# Design review: a nanobody against a bacterial thioredoxin-like protein

Target, a bacterial thioredoxin-like fold domain-containing protein: MIIKILGAGCDKCDKSYDNAVKAAADLGIEVEIEKVEDLITMMKYGIMTTPGIVVDEKVVMVGRVPKVEEFKSMIRA

Starting nanobody (VHH): QVQLQESGGGLVQPGGSLRLSCTASESIDKFLEMGWYRQISGKERELVARITIRIGFTDYSDSVKGRFTITRDNTKNTVYLQMNSLKRGDTAVYYCNAQRLAFGMADDIWGQGTQVTVSS

Structure prediction before any mutation:
Amino acid sequence: MIIKILGAGCDKCDKSYDNAVKAAADLGIEVEIEKVEDLITMMKYGIMTTPGIVVDEKVVMVGRVPKVEEFKSMIRA
Amino acid sequence: QVQLQESGGGLVQPGGSLRLSCTASESIDKFLEMGWYRQISGKERELVARITIRIGFTDYSDSVKGRFTITRDNTKNTVYLQMNSLKRGDTAVYYCNAQRLAFGMADDIWGQGTQVTVSS
């Protein structure tokens, strides 16, 4: 499972990353969590509003910071 | 153009129940999120319940937790709000919302609203 947090220079993107890391740690599950700041990659997903949340190449959420519990739900799905 | 049709509002006594329905004019699998918001007279629109379509995560405002339940039926392109133990403070216009990704941006689609009135 790969979770990508899309956005550059974004406080909400940083918080989203931190929440994802905490969720994986709380569950004791190894999940690849990538912070993607490359605009070309963001355009490939069709995302122009940040943060963009992508799970296994599927856009799940844009424009808000997922709660730790939301990331846990993504990981357990 | 995507449209949302709400139904199920009405007048109910305190402690009663209602079920709201919201049917989309296209497959709800295309949305990122769907949910219910309400506008109490004289106040700003507030979140009631929300479901993240692609992962099934549900979120509720503190004021409705344990009383309201959001569910979905993808085969009917419909999201439901079961409202139990209704209080006078739940009186509001309830709006269905769906969010999709359009041209890389979040695009919110709103229903017309359905009145819920809790009164004895």

The target site combined hydrophobic strand residues (Val59 to Val62), loop residues such as Met48, Arg64 and Lys67, and a helix bearing Glu70, Ser73 and Met74. Numbering is sequential along each chain, not an antibody scheme.

All structures and binding changes here were computational predictions, not observations. Each round changed binder residues in the parent, the best design so far.

## Round 1: L32Y, I55R, D59A

Leu32 in CDR1 lay against target Val59 and Val62. In CDR2, Ile55 met target Val60 and Met74, and Asp59 formed a salt bridge with target Lys67. The variant ranked far lower and was dropped. No reliable complex emerged, perhaps because polar groups entered hydrophobic contacts while the bridge disappeared.

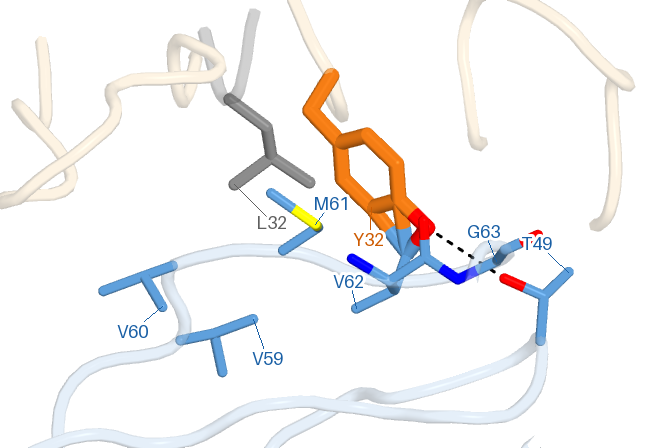
L32Y near Val59 and Val62, with the old side chain gray, the new one orange and target residues blue. Here and below, any dashes link polar atoms that lie close in one sampled model; the text follows the consensus of the predictions, so the two can differ.

## Round 2: D59L, L101I, M105I

Asp59 paired with target Lys67, while CDR3's Leu101 and Met105 touched target Val62 and Met48, respectively. The set was predicted to be deleterious, so the parent stayed. Placement was uncertain; leucine could not supply the charge, and isoleucine's branching near the backbone may have fitted poorly.

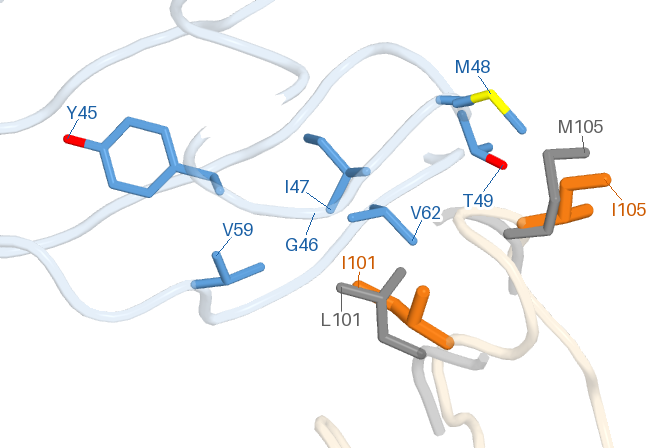
L101I and M105I near target Met48 and Val62.

## Round 3: L32A, D59S

These changes replaced Leu32, on the target's strand valines, and Asp59, the partner of target Lys67. The pair ranked far lower and was discarded. Its binding mode was unresolved, plausibly because both hydrophobic coverage and charge pairing were reduced.

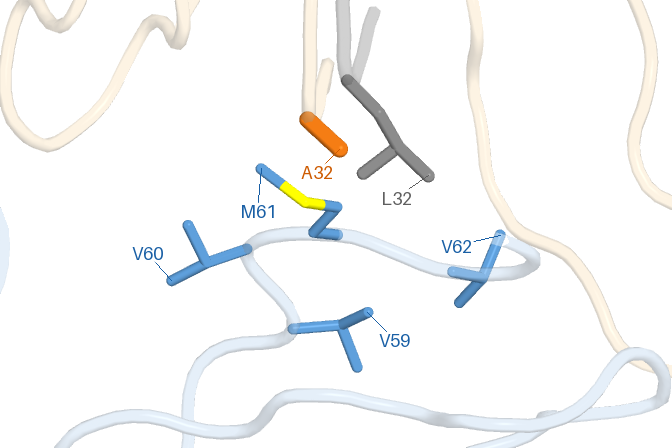
L32A beside target Val59 to Val62.

## Round 4: I55P, L101Y, G104M

Ile55 and Leu101 covered hydrophobic target residues, and Gly104 in CDR3 hydrogen-bonded backbone to backbone with target Met48 and Thr49. Ranking lower, the variant was set aside. It had no dependable placement. Proline may have distorted CDR2, or the added bulk crowded CDR3.

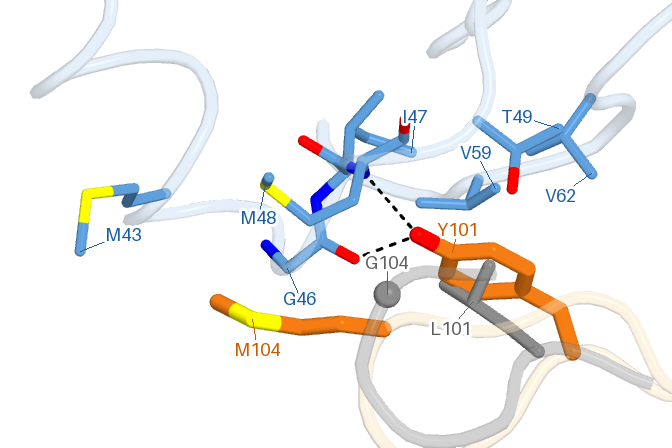
L101Y and G104M near target Met48, Thr49 and Val62.

## Round 5: R50T, L101I, G104L

Arg50 in CDR2 rested against target Arg64 despite their like charges, Leu101 met target Val62, and Gly104 held the Met48 loop. The prediction was strongly deleterious, and the parent remained. The complex was ill defined, so any relief of repulsion was presumably outweighed by lost fit.

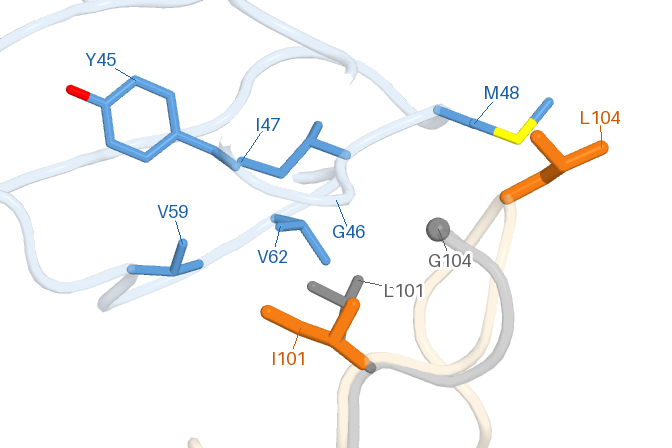
G104L and L101I, laid onto the parent's pose, near target Met48 and Val62.

## Round 6: T52M, I55M, G104Q

Thr52 in CDR2 grazed target Val60, Met61, Arg64 and Glu70. Ile55 met target Val60 and Met74, and Gly104 bonded to the target backbone. This combination fell far below the parent and was dropped. No clear pose formed; the longer side chains may have lacked room in the original orientation.

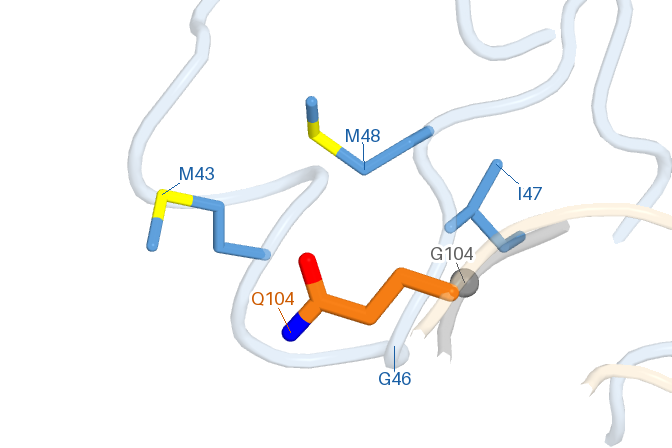
G104Q near target Gly46, Ile47 and Met48.

## Round 7: I55L, G104V

Ile55 lay on target Val60 and Met74, with Gly104 alongside target Met48 and Thr49. The pair was predicted to be strongly deleterious and was not kept. The binder could not be placed reliably. Leucine preserved hydrophobicity, suggesting that shape at 55 or backbone freedom at 104 mattered.

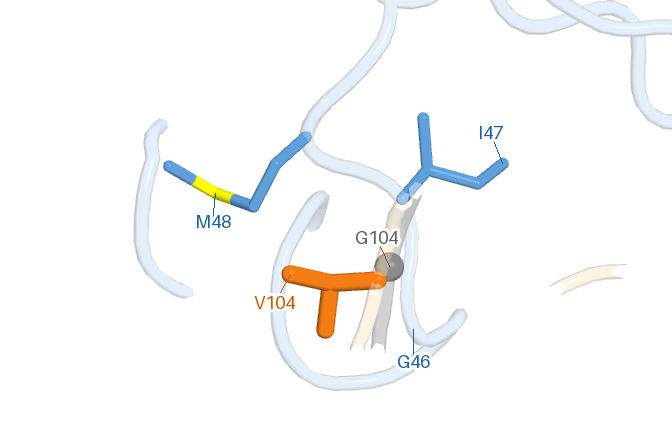
G104V beside target Gly46, Ile47 and Met48.

## Round 8: T52R, F57L, Q99N

Phe57 in CDR2 covered target Glu69, Glu70 and Ser73. Thr52 brushed the site near target Arg64, as CDR3's Gln99 did at target Val62. The variant ranked far lower, leaving the parent in place. Its pose was uncertain, and a large cation near Arg64 was one possible cause.

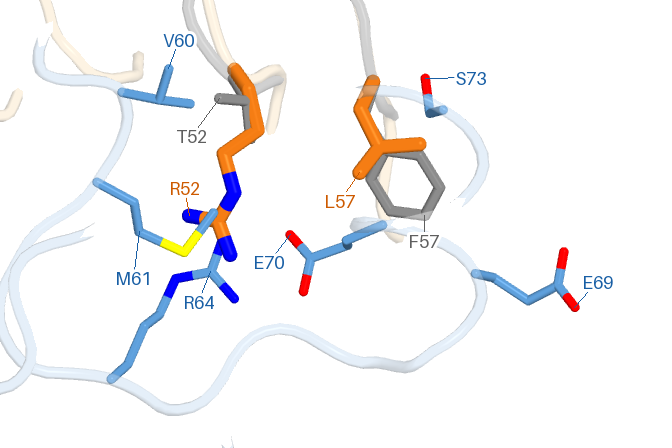
T52R and F57L, laid onto the parent's pose, near target Arg64, Glu70 and Ser73.

## Round 9: I55V, F57R, M105L

Ile55 reached target Val60 and Met74, Phe57 lay along the target helix, and Met105 met target Met48. A far lower ranking ruled the set out. With no trustworthy complex, nothing showed arginine pairing with the helix glutamates, and valine may have left a gap.

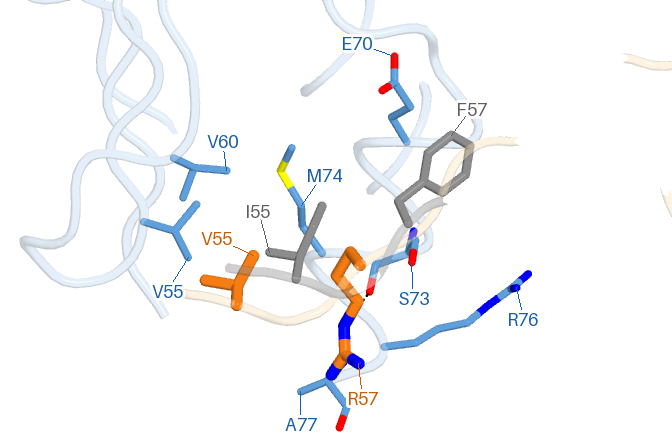
F57R and I55V near target Val60, Glu70 and Met74.

## Round 10: E33Y, R54L, G104V

Glu33 in CDR1 bridged to target Arg64, close to Glu70. Arg54 in CDR2 touched target Lys58 and hydrogen-bonded to the Val59 backbone, while Gly104 held the Met48 loop. The set was predicted to be about neutral, and the parent was retained.

The pose changed. Tyr33 met target Tyr45, Leu54 met target Met48, and Val104 lay against target Met61 and Arg64, bonding backbone to backbone with Val62. These contacts apparently compensated for the old ones, without showing that valine suited the original pose.

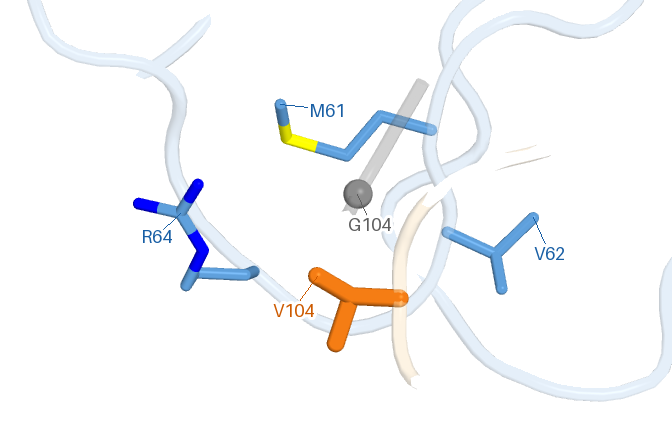
G104V near target Met61, Val62 and Arg64, with the parent laid onto the new pose.

## Round 11: T52P, F57H

Thr52 lightly contacted the target strand and its neighbors, and Phe57 rested on the target helix. The pair ranked far lower and was abandoned. No convincing pose remained; proline may have reshaped CDR2, though histidine's share was unknown.

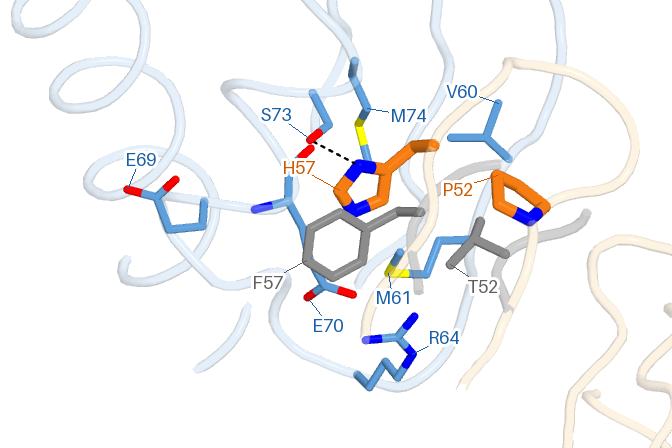
F57H and T52P near target Val60, Glu70 and Ser73.

## Round 12: F57L, M105Y

Phe57 lay over target Glu69, Glu70 and Ser73, and Met105 against target Met48. The pair was predicted to be strongly beneficial and became the parent.

Leu57 contacted target Glu70, Ser73 and Met74, while Tyr105 kept Met48. Binder Leu32 and Glu33 gained target Met61, and Thr52 settled onto target Val60, although Ile55 lost Met74. A smaller residue at 57 may have allowed closer seating, while an aromatic ring suited the methionine. F57L had also appeared in round 8, so its companions evidently mattered.

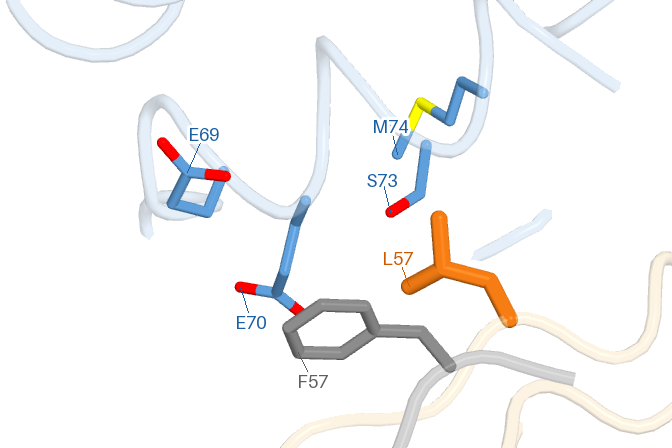
F57L beside target Glu69, Glu70, Ser73 and Met74.

## Round 13: L32Y, D59G, F103L

Leu32 now covered target Val59, Met61 and Val62, Asp59 bridged to target Lys67 beside Glu70, and CDR3's Phe103 skimmed target Met48. The variant ranked far below the new parent and was dropped. Its placement was unreliable, echoing the earlier rounds that altered both Leu32 and Asp59.

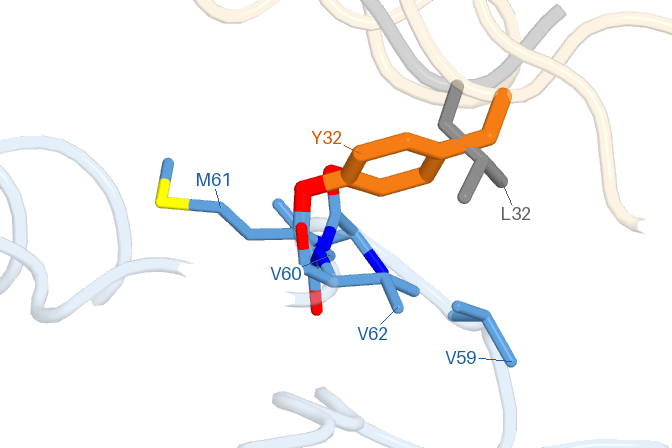
L32Y beside target Val59 to Val62.

## Round 14: D59K, G104V, Y105L

Asp59 paired with target Lys67, Gly104 bonded to the target loop backbone, and Tyr105 covered target Met48. Predicted to be strongly deleterious, the set went no further. The complex was unresolved; lysine could have repelled Lys67 while the CDR3 changes loosened the loop contact.

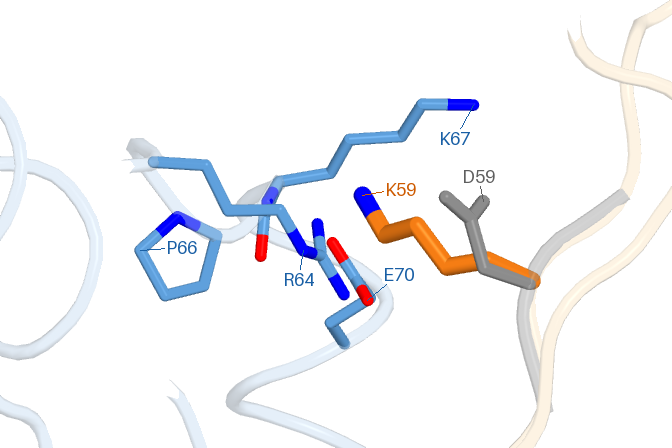
D59K, laid onto the parent's pose, near target Lys67 and Glu70.

## Round 15: L57S, Q99E, Y105F

Leu57 touched target Glu70, Ser73 and Met74, Gln99 grazed target Val62, and Tyr105 met target Met48. The variant ranked higher, and all three changes were carried forward.

Ser57 kept Ser73 and Met74, Glu99 remained peripheral, and Phe105 kept Met48. Binder Ile55 gained target Val55 and regained Met74. Binder Thr58 made a backbone hydrogen bond to target Ser73, while Ala106 lost one to target Thr49. Serine may have let CDR2 approach the helix more closely, but no change was tested alone.

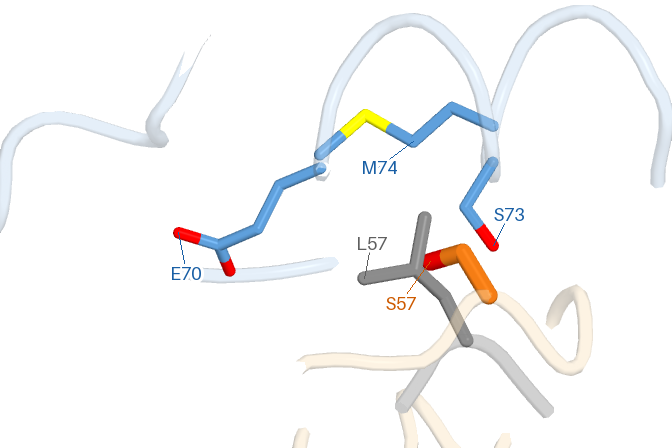
L57S beside target Glu70, Ser73 and Met74.

## Round 16: K30S, R54Q, A102V

Arg54 hydrogen-bonded to the target's Val59 backbone, whereas Lys30 in CDR1 and Ala102 in CDR3 had no persistent target contact. The set was predicted to be beneficial and became the parent.

Gln54 lay against target Lys58, binder Leu32 gained target Val60, and Ser30 and Val102 still made no lasting contact. Less positive charge near Lys58 may have helped; the contacts did not explain any contribution from 30 or 102.

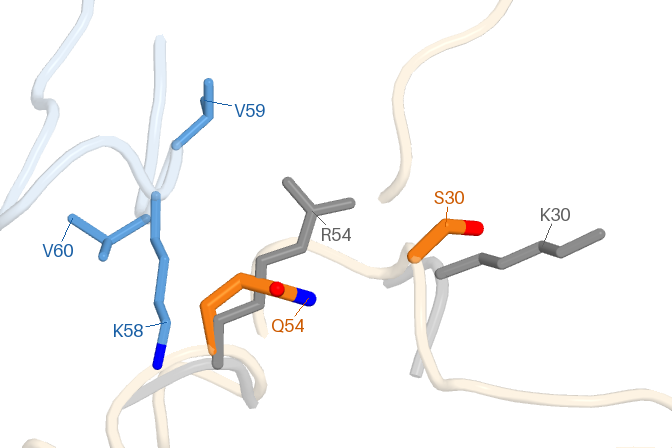
R54Q and K30S with target Lys58, Val59 and Val60.

## Round 17: Q54D, L101I, F103P

Gln54 met target Lys58, Leu101 met target Val62, and Phe103 brushed target Met48. The variant ranked far lower and was discarded. No dependable pose showed aspartate pairing with Lys58, and isoleucine or proline may have disturbed CDR3.

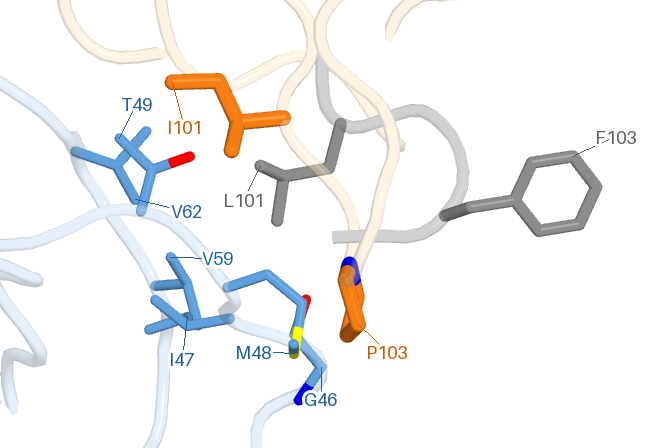
L101I and F103P, laid onto the parent's pose, near target Met48 and Val62.

## Round 18: R50Q, D59K, F105R

Arg50 lay against target Arg64, Asp59 bridged to target Lys67, and Phe105 covered target Met48. The prediction was strongly deleterious, so the parent stood. Placement was again uncertain, plausibly because new positive charges faced a lysine and a hydrophobic methionine.

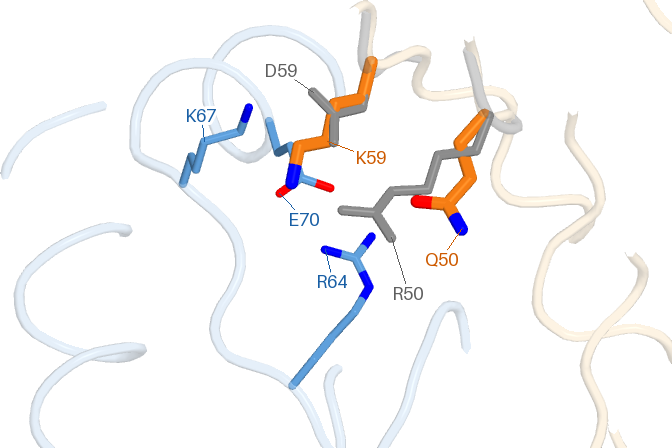
D59K and R50Q, laid onto the parent's pose, near target Arg64, Lys67 and Glu70.

## The best design

The round 16 design was best overall, ranking far higher than the start with a confidently predicted interface. It carried K30S, R54Q, F57S, Q99E, A102V and M105F.

Final sequence: QVQLQESGGGLVQPGGSLRLSCTASESIDSFLEMGWYRQISGKERELVARITIQIGSTDYSDSVKGRFTITRDNTKNTVYLQMNSLKRGDTAVYYCNAERLVFGFADDIWGQGTQVTVSS

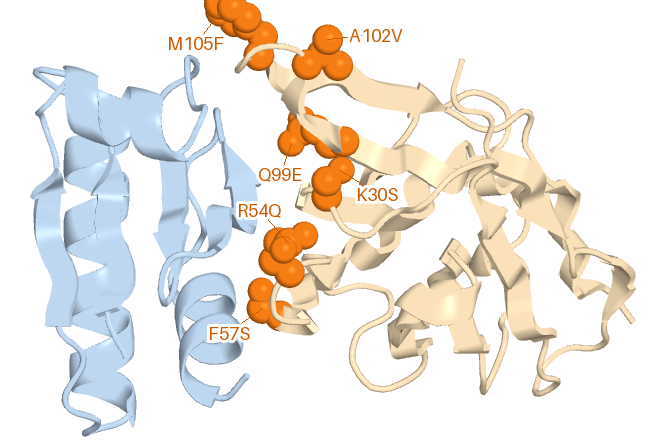
The final complex, with the target pale blue, the binder pale orange and side chains that differ from the start as orange spheres.

## What this target wants

The predictions favored aliphatic coverage of the target strands: binder Leu32 over Val59 to Val62, Ile55 on Val55, Val60 and Met74, and Leu101 on Val62, with compact Thr52 beside Val60. They favored a small residue at binder 57 against the helix, neutral Gln54 beside target Lys58, and an aromatic ring at 105 on target Met48. Binder Glu33 and Asp59 supplied salt bridges to target Arg64 and Lys67, and Gly104 held the Met48 backbone.

Every variant that replaced binder Leu32, Arg50, Thr52, Ile55, Asp59 or Leu101 ranked lower, even when the swap was conservative or removed a like charge. Replacing Gly104 was tolerated only in a different pose. The predictions therefore argued against losing the Lys67 bridge, adding bulk at 104, or putting proline in these loops. Because changes always came in groups, these preferences remained inferences about individual positions.